Q: The target is the DNA-binding domain-containing protein of the methylated-DNA-[protein]-cysteine S-methyltransferase family: MSTPELERKVLFFLKIMPKGKVATYKSVGNRFGLHPRVIGLIMKRNKHPELYPCFKVVKSDGEVGGYSGPGGVRRKVELLRKDGVEFKRRINLKRYLWG
The starting design is a 91-residue minibinder: MKEFAEKVLELLGGEVYAEYDNDPFTSAKQIFQFIQFAVLEMGVSIDKIEELIKIAKEYLNSSGVSEENRKDAKEIIKFLEEELEKRRAAQ

Co-folded model of the target and the binder:
Amino acid sequence: MSTPELERKVLFFLKIMPKGKVATYKSVGNRFGLHPRVIGLIMKRNKHPELYPCFKVVKSDGEVGGYSGPGGVRRKVELLRKDGVEFKRRINLKRYLWG
Amino acid sequence: MKEFAEKVLELLGGEVYAEYDNDPFTSAKQIFQFIQFAVLEMGVSIDKIEELIKIAKEYLNSSGVSEENRKDAKEIIKFLEEELEKRRAAQ
């Protein structure tokens, strides 16, 4: 499978994720046979975060992590909460992890 | 392995988020996946490719490298040298 094809599949996975659910860099990595840091590169490269909601990919300890979209991490927090993910500092992955 | 991974991440730091999972690379195969994506998709310069080759050769020649990691380090070097040749030919 080519690198661009795998990137498209990762981004599509984000698109089909249900409202109010999240994934981790590790869980996505495990699904696609990629190291979590490669998932991080794919999220950074995402030029259409409005179509492929990379804000829904968080750290495996439940912390929000980085966001390369406009507004940075503060915006990522806003988008997660708007999507129905409730948290103070760390997201409860037992409740919110999908996939 | 730790020093190899750190040098790769430091060199490619502009392409890597500091705030993703603290998942260290534990094999040269994982580093290979990362390098391939970075070089092919993230616009890594010829200078950085040259430096990656240097870093990978230093690792290959270091002590304590497992046979499996030695094989994958050789694959990293082969990939980078072929990519460097392609880019120089396209200039």
């Amino acid at each position: 499978m080519s690198t661009p094809e795998l990137e498209r599949k990762v981004l599509f996975f984000l698109k089909i994720m249900p409202k109010g659910k999240v994934a981790t860099y590790k869980s996505v990595g495990n699904r696609f046979g990629l190291h979590p840091r490669v998932i991080g590169l794919i999220m950074k490269r995402n030029k259409h975060p409005e179509l492929y909601p990379c804000f829904k990919v968080v750290k495996s300890d439940g912390e929000v992590g980085g966001y390369s979209g406009p507004g940075g991490v503060r915006r990522k927090v806003e988008l997660l909460r708007k999507d129905g993910v409730e948290f103070k500092r760390r997201i409860n992955l037992k409740r919110y992890l999908w996939g | 392995m730790k020093e190899f991974a750190e040098k790769v991440l430091e060199l490619l730091g502009g392409e890597v988020y500091a705030e993703y999972d603290n998942d260290p690379f534990t094999s040269a195969k994982q580093i290979f996946q990362f390098i391939q994506f970075a070089v092919l998709e993230m616009g890594v310069s010829i200078d950085k490719i040259e430096e990656l080759i240097k870093i990978a050769k230093e690792y290959l020649n270091s002590s304590g490298v497992s046979e499996e990691n030695r094989k994958d380090a050789k694959e990293i070097i082969k990939f980078l040298e072929e990519e460097l040749e392609k880019r120089r030919a396209a200039q």
How does it sit?

A: All structures and binding effects here are computed, with no binder made or measured. The binder's second helix lays Phe34 and Phe37 against target Val38 and Leu41, while its loop around Tyr20 and Asp23 meets target Tyr25, Lys26 and Arg37.

Q: Does predicted binding rise after E41D?

A: No, it stays about flat. In the binder's second helix, the shorter aspartate loses the salt bridge to target Arg45 and the contact with Thr3, but keeps a backbone hydrogen bond to Arg45. The bridge seems dispensable. The starting design remains the baseline.

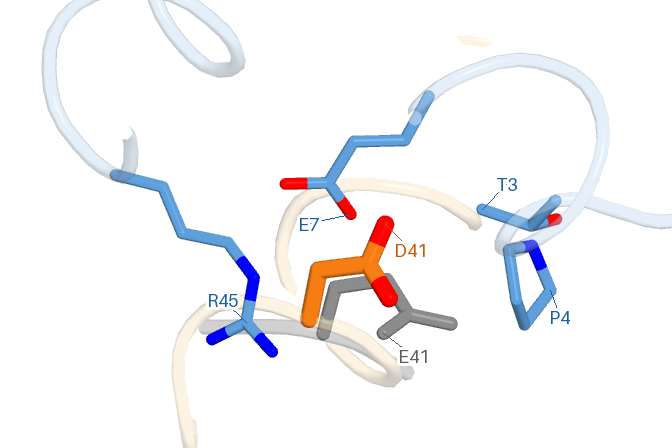
E41D beside target Thr3, Glu7 and Arg45, with the old side chain gray, the new orange and target residues blue. Each close-up shows one of several predicted models, with close polar atoms joined by dashes; only those that persist from model to model count as bonds in the text.

Q: Is the Q30K+Q33S mutant likely to gain or lose affinity?

A: Likely to lose a great deal. On the binder's second helix, Gln30 rests against target His35, and Gln33 hydrogen-bonds to the backbone of target Gly33 and His35. Serine may fall short of that backbone, but the mutant has no reliable placement, and neither substitution is isolated.

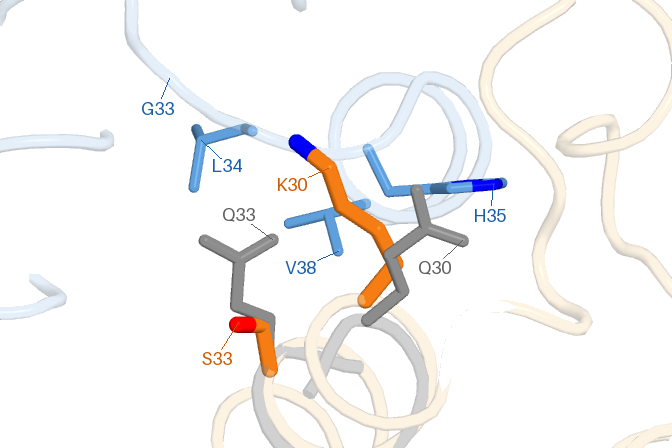
Q30K+Q33S overlaid on the earlier pose, near target Gly33, Leu34 and His35.

Q: F25Q+L40K would impair recognition of the target. True?

A: True, predicted recognition suffers badly. Binder loop residue Phe25 lies against target His35 and Arg37, whereas binder Leu40 only grazes target Thr3. Losing the ring is a plausible cause, though the new contacts are uncertain.

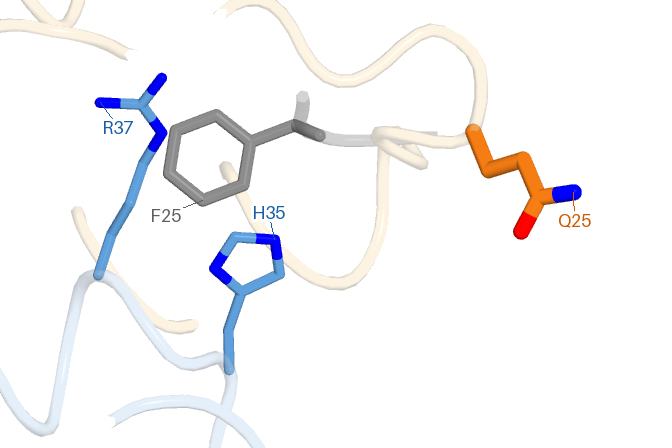
F25Q overlaid on the earlier pose, beside target His35 and Arg37.

Q: Is Y17M+F37H expected to keep, gain or lose binding?

A: Likely to lose binding. Binder Tyr17 touches target Lys44, and binder Phe37 covers target Val38, Leu41 and Ile42. The more polar histidine may suit that greasy patch poorly, but no dependable pose confirms this.

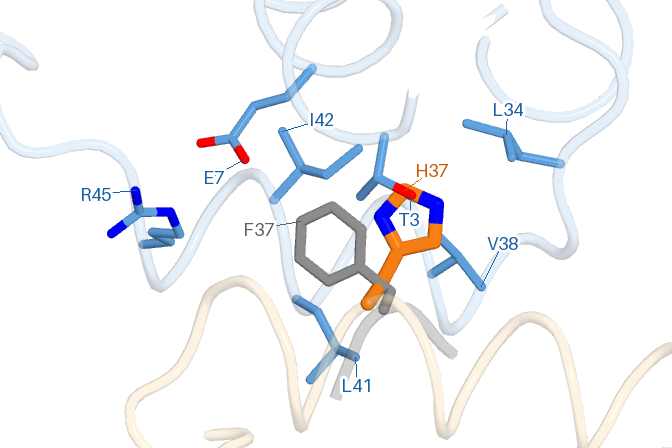
F37H among target Val38, Leu41, Ile42 and Arg45.

Q: Does P24L+A38V leave binding intact?

A: No, predicted binding drops sharply. Binder Pro24 makes a backbone hydrogen bond to target His35, and binder Ala38 skims target Leu41. Removing proline could loosen the loop, or valine could strain the helix; the mutant's placement is unresolved.

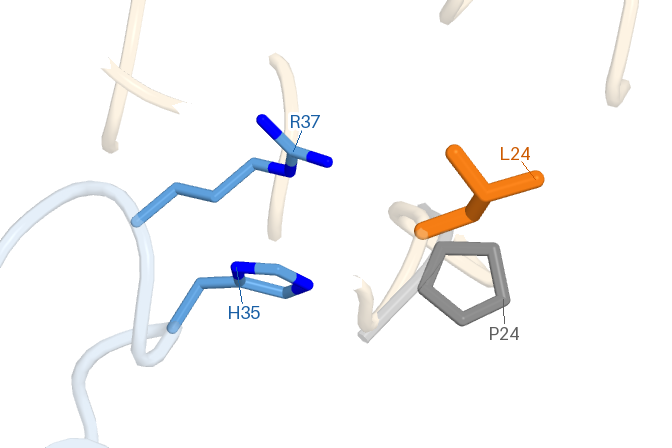
P24L beside target His35 and Arg37.

Q: Does predicted binding rise after G14Y+F34Q?

A: No, it falls steeply. Gly14, in the binder's first helix, hydrogen-bonds through its backbone to target Lys44, while binder Phe34 presses against target Arg37, Val38 and Leu41. With no clear pose, added bulk and lost hydrophobic packing both remain possible causes.

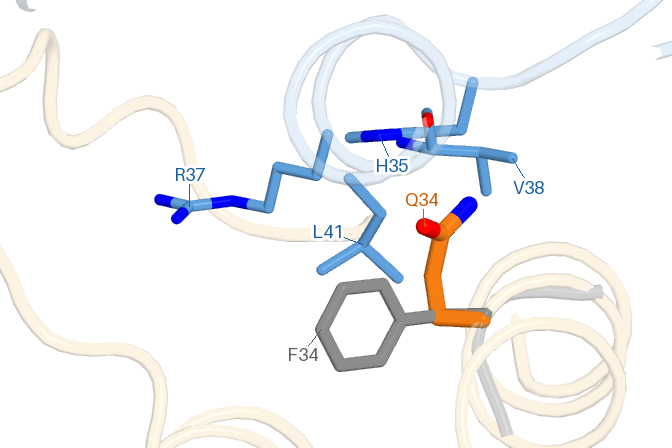
F34Q overlaid on the earlier pose, near target Arg37, Val38 and Leu41.

Q: Is Y20W likely to gain or lose affinity?

A: Likely neither; affinity probably holds. In the binder's loop, tryptophan keeps the contact with target Tyr25 and trades packing and a hydrogen bond with Arg37 for contacts with Gly40, Lys44 and Gly66. The exchange appears even, and the baseline keeps tyrosine.

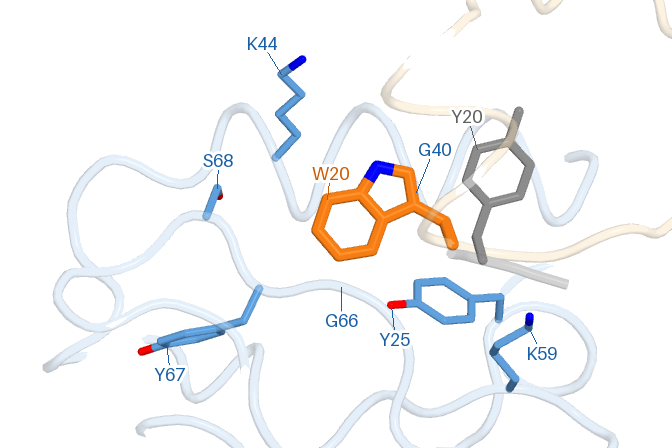
Y20W among target Tyr25, Gly40, Lys44 and Gly66.

Q: Q30L would impair recognition. True?

A: True, and the predicted loss is large. Binder Gln30 lies against target His35, and with leucine no convincing complex emerges. A branched, nonpolar side chain may fit badly beside that histidine.

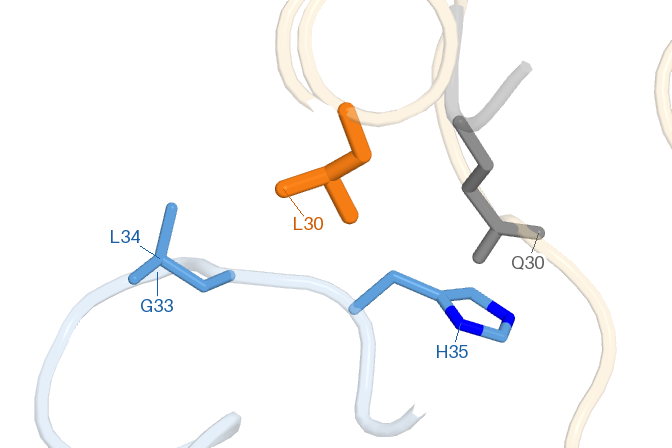
Q30L near target Gly33, Leu34 and His35.

Q: Is E19W+Q30Y expected to keep, gain or lose binding?

A: Likely to lose it by a wide margin. Binder Glu19 meets the target loop at Gly65 and Gly66, and binder Gln30 meets target His35. Large rings could crowd either site, although where they settle is unclear.

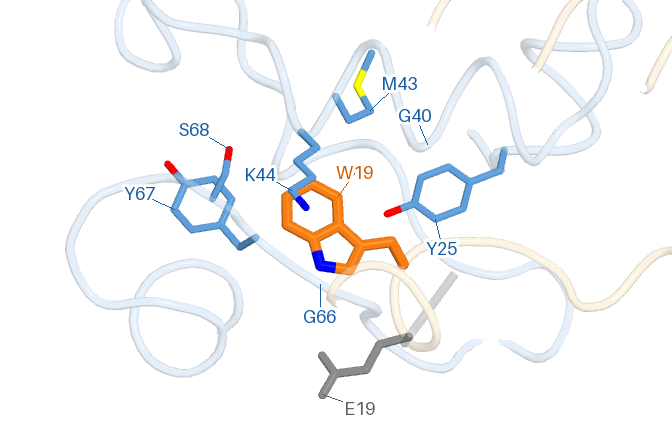
E19W near target Tyr25, Gly66, Tyr67 and Ser68.

Q: Does E15H+F34M leave binding intact?

A: No, modelled binding is much weaker, with no trustworthy pose. Binder Glu15 only brushes target Leu41 and Lys44, so suspicion falls on binder position 34. Flexible methionine, though hydrophobic, may not replace a flat ring against target Arg37 and Leu41.

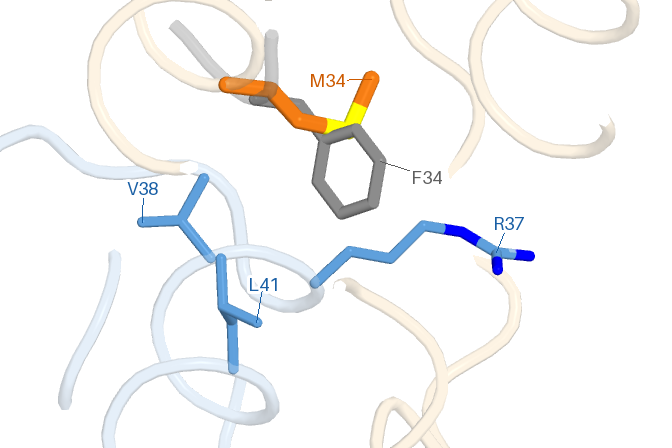
F34M beside target Arg37, Val38 and Leu41.

Q: Does predicted binding rise after Y17Q+F34Q?

A: No, it falls heavily. The binder gives up one ring against target Lys44 and another against Arg37, Val38 and Leu41. The new contacts are unknown, and F34Q again accompanies a loss without being isolated.

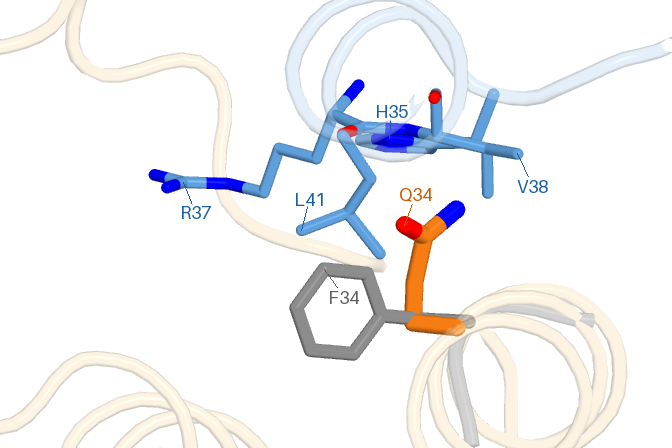
F34Q superimposed on the earlier pose, with target His35, Arg37, Val38 and Leu41.

Q: Is F37K likely to gain or lose affinity?

A: Likely to lose much of it. Binder Phe37 spans target Thr3, Glu7, Val38, Leu41, Ile42 and Arg45. The mutant cannot be placed reliably, but lysine would presumably bring charge into a largely hydrophobic patch beside an arginine.

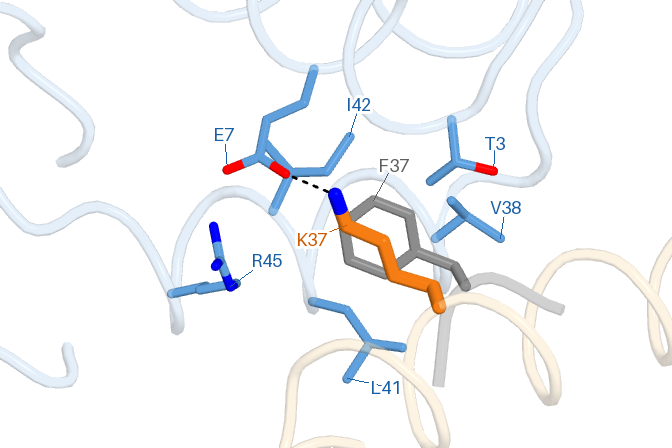
F37K among target Val38, Leu41, Ile42 and Arg45.

Q: E15A+F34K would impair recognition. True?

A: True, severe impairment is predicted. Binder Glu15 is peripheral, whereas lysine replacing binder Phe34 would put positive charge near target Arg37. Repulsion and lost packing are plausible, though the pose is uncertain.

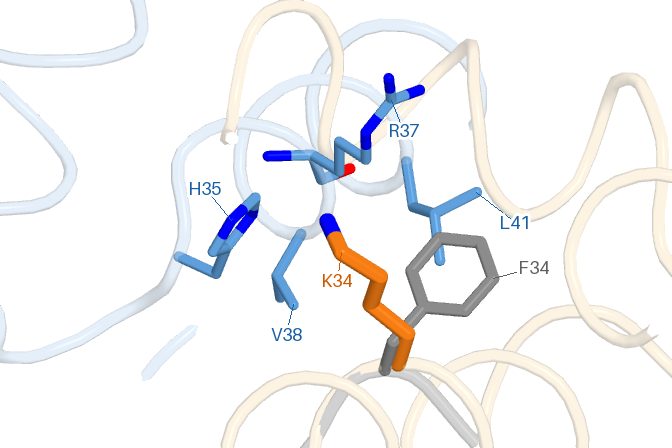
F34K overlaid on the earlier pose, near target Arg37, Val38 and Leu41.

Q: Is Y17G+D23E expected to keep, gain or lose binding?

A: Likely to gain binding, and it becomes the baseline. In the binder's loop, the longer Glu23 keeps aspartate's contacts with target Pro36 and Arg37 but exchanges the Lys26 salt bridge for a hydrogen bond to Ser60. Binder Gly17 releases target Lys44, which binder Glu15 and Tyr20 now engage, while binder Asp21 loses hydrogen bonds to target Lys26 and Ser60. The loop seems to resettle, and neither substitution alone can take credit.

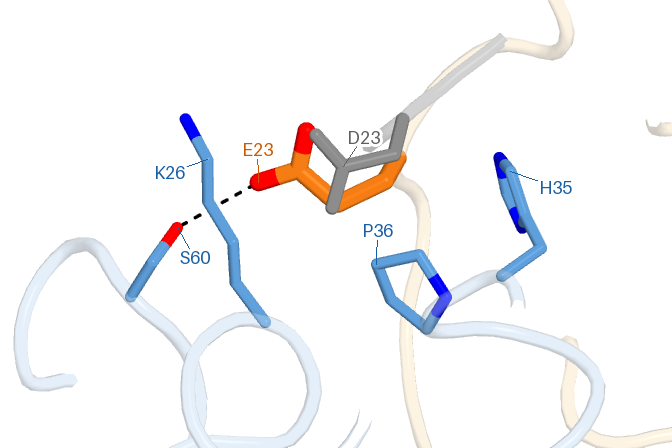
D23E among target Lys26, His35, Pro36 and Ser60.

Q: Does Q30G+F34Y leave that baseline's binding intact?

A: Yes, and predicted binding improves, so both are carried forward. Binder Gly30 scarcely reaches target His35, while binder Tyr34 keeps a ring against target Arg37 and Leu41, though not Val38. Backbone hydrogen bonds from binder Gly14 to target Lys44 and binder Glu19 to target Gly66 disappear. These contacts do not explain the gain; glycine may make room for the tyrosine one helical turn away.

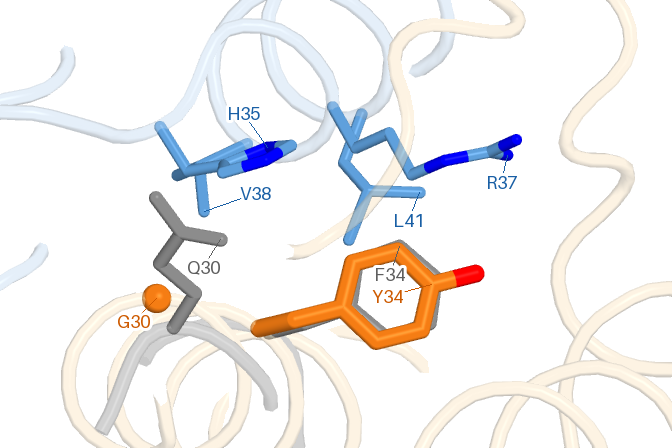
Q30G+F34Y beside target His35, Arg37, Val38 and Leu41.

Q: Does predicted binding rise after Q33Y?

A: No, it falls far below the baseline, leaving no credible pose. The amide of binder Gln33 hydrogen-bonds to the target backbone at Gly33 and His35, an arrangement that bulky tyrosine probably cannot reproduce.

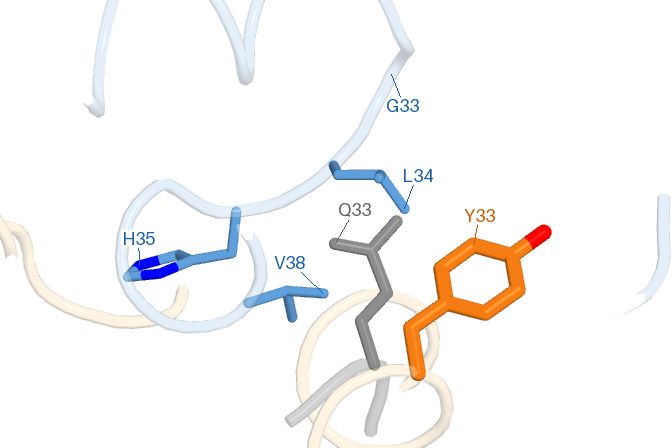
Q33Y near target Gly33, Leu34 and His35.

Q: Is A18V likely to gain or lose affinity?

A: Likely to gain affinity, and it joins the baseline. This binder loop residue goes from grazing target Arg37 to grazing Lys44, so the benefit is probably indirect, perhaps through a stiffer loop. Binder Glu19 and Glu23 gain salt bridges to target Arg37 and Lys26 respectively, and binder Tyr20 reaches target Met43, although binder Asp21 leaves target Pro36.

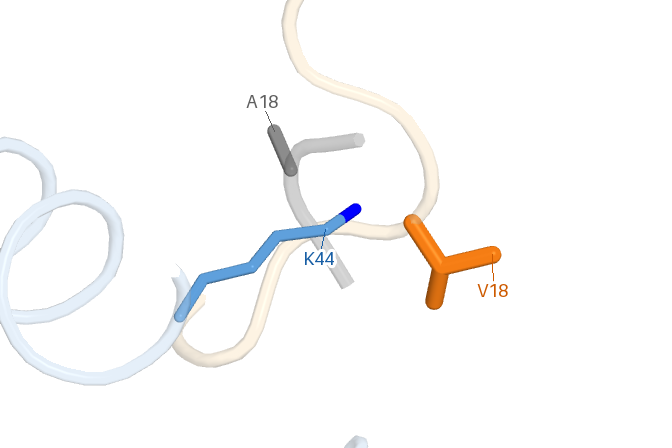
A18V beside target Lys44, with the old binder overlaid on the new pose.

Q: F32A+E75K would impair recognition. True?

A: True, predicted recognition weakens. Neither position, in the binder's second and fourth helices, steadily touches the target before or after. Yet binder Glu19 loses its bridge to target Arg37, and binder Tyr20 leaves target Met43, suggesting an effect passed through the fold.

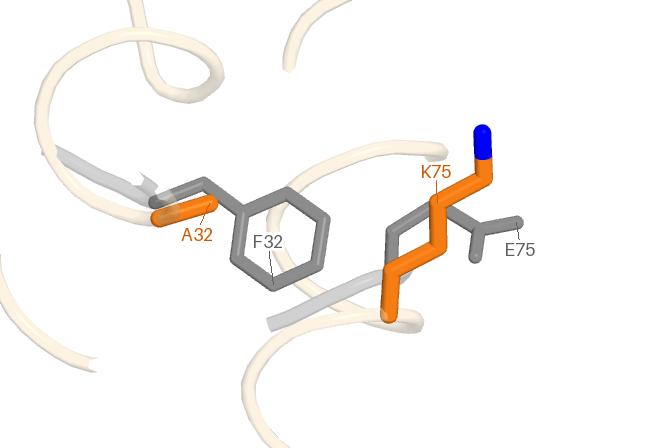
F32A+E75K, with no target residue close enough to draw.

Q: Which design is best overall?

A: The one carrying Y17G+A18V+D23E+Q30G+F34Y, predicted to bind far better than the start, with a confidently modelled interface: MKEFAEKVLELLGGEVGVEYDNEPFTSAKGIFQYIQFAVLEMGVSIDKIEELIKIAKEYLNSSGVSEENRKDAKEIIKFLEEELEKRRAAQ

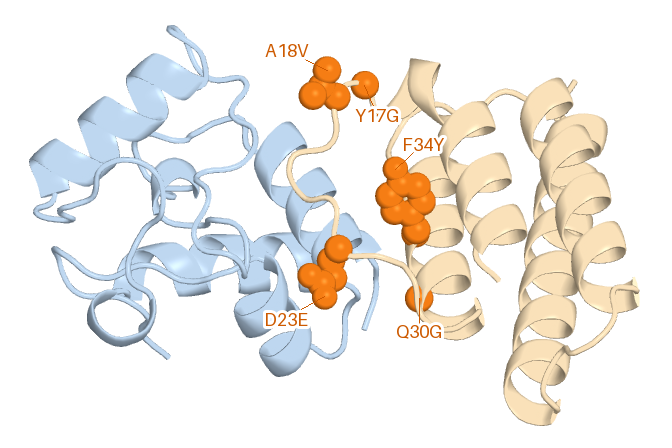
The final complex, with the target pale blue, the binder pale orange and side chains that differ from the start as orange spheres.

Q: What does this target want from a binder?

A: The predictions favor a helix presenting two aromatic rings: Phe37 over target Val38, Leu41 and Ile42, and Tyr34 against target Arg37 and Leu41, paired with glycine at binder position 30. They also favor keeping binder Gln33 to hydrogen-bond with the target backbone.

In the binder's loop, they favor Gly17 and Val18, an aromatic residue at 20, and glutamates at 19 and 23 facing target Arg37 and Lys26. Binder Pro24 and Phe25 look worth keeping, though that evidence comes from paired substitutions.

They argue against leucine at binder position 30, tyrosine at 33 and lysine at 37 and, less directly, against nonaromatic residues at 34. They also caution against assuming that positions away from the interface can change freely.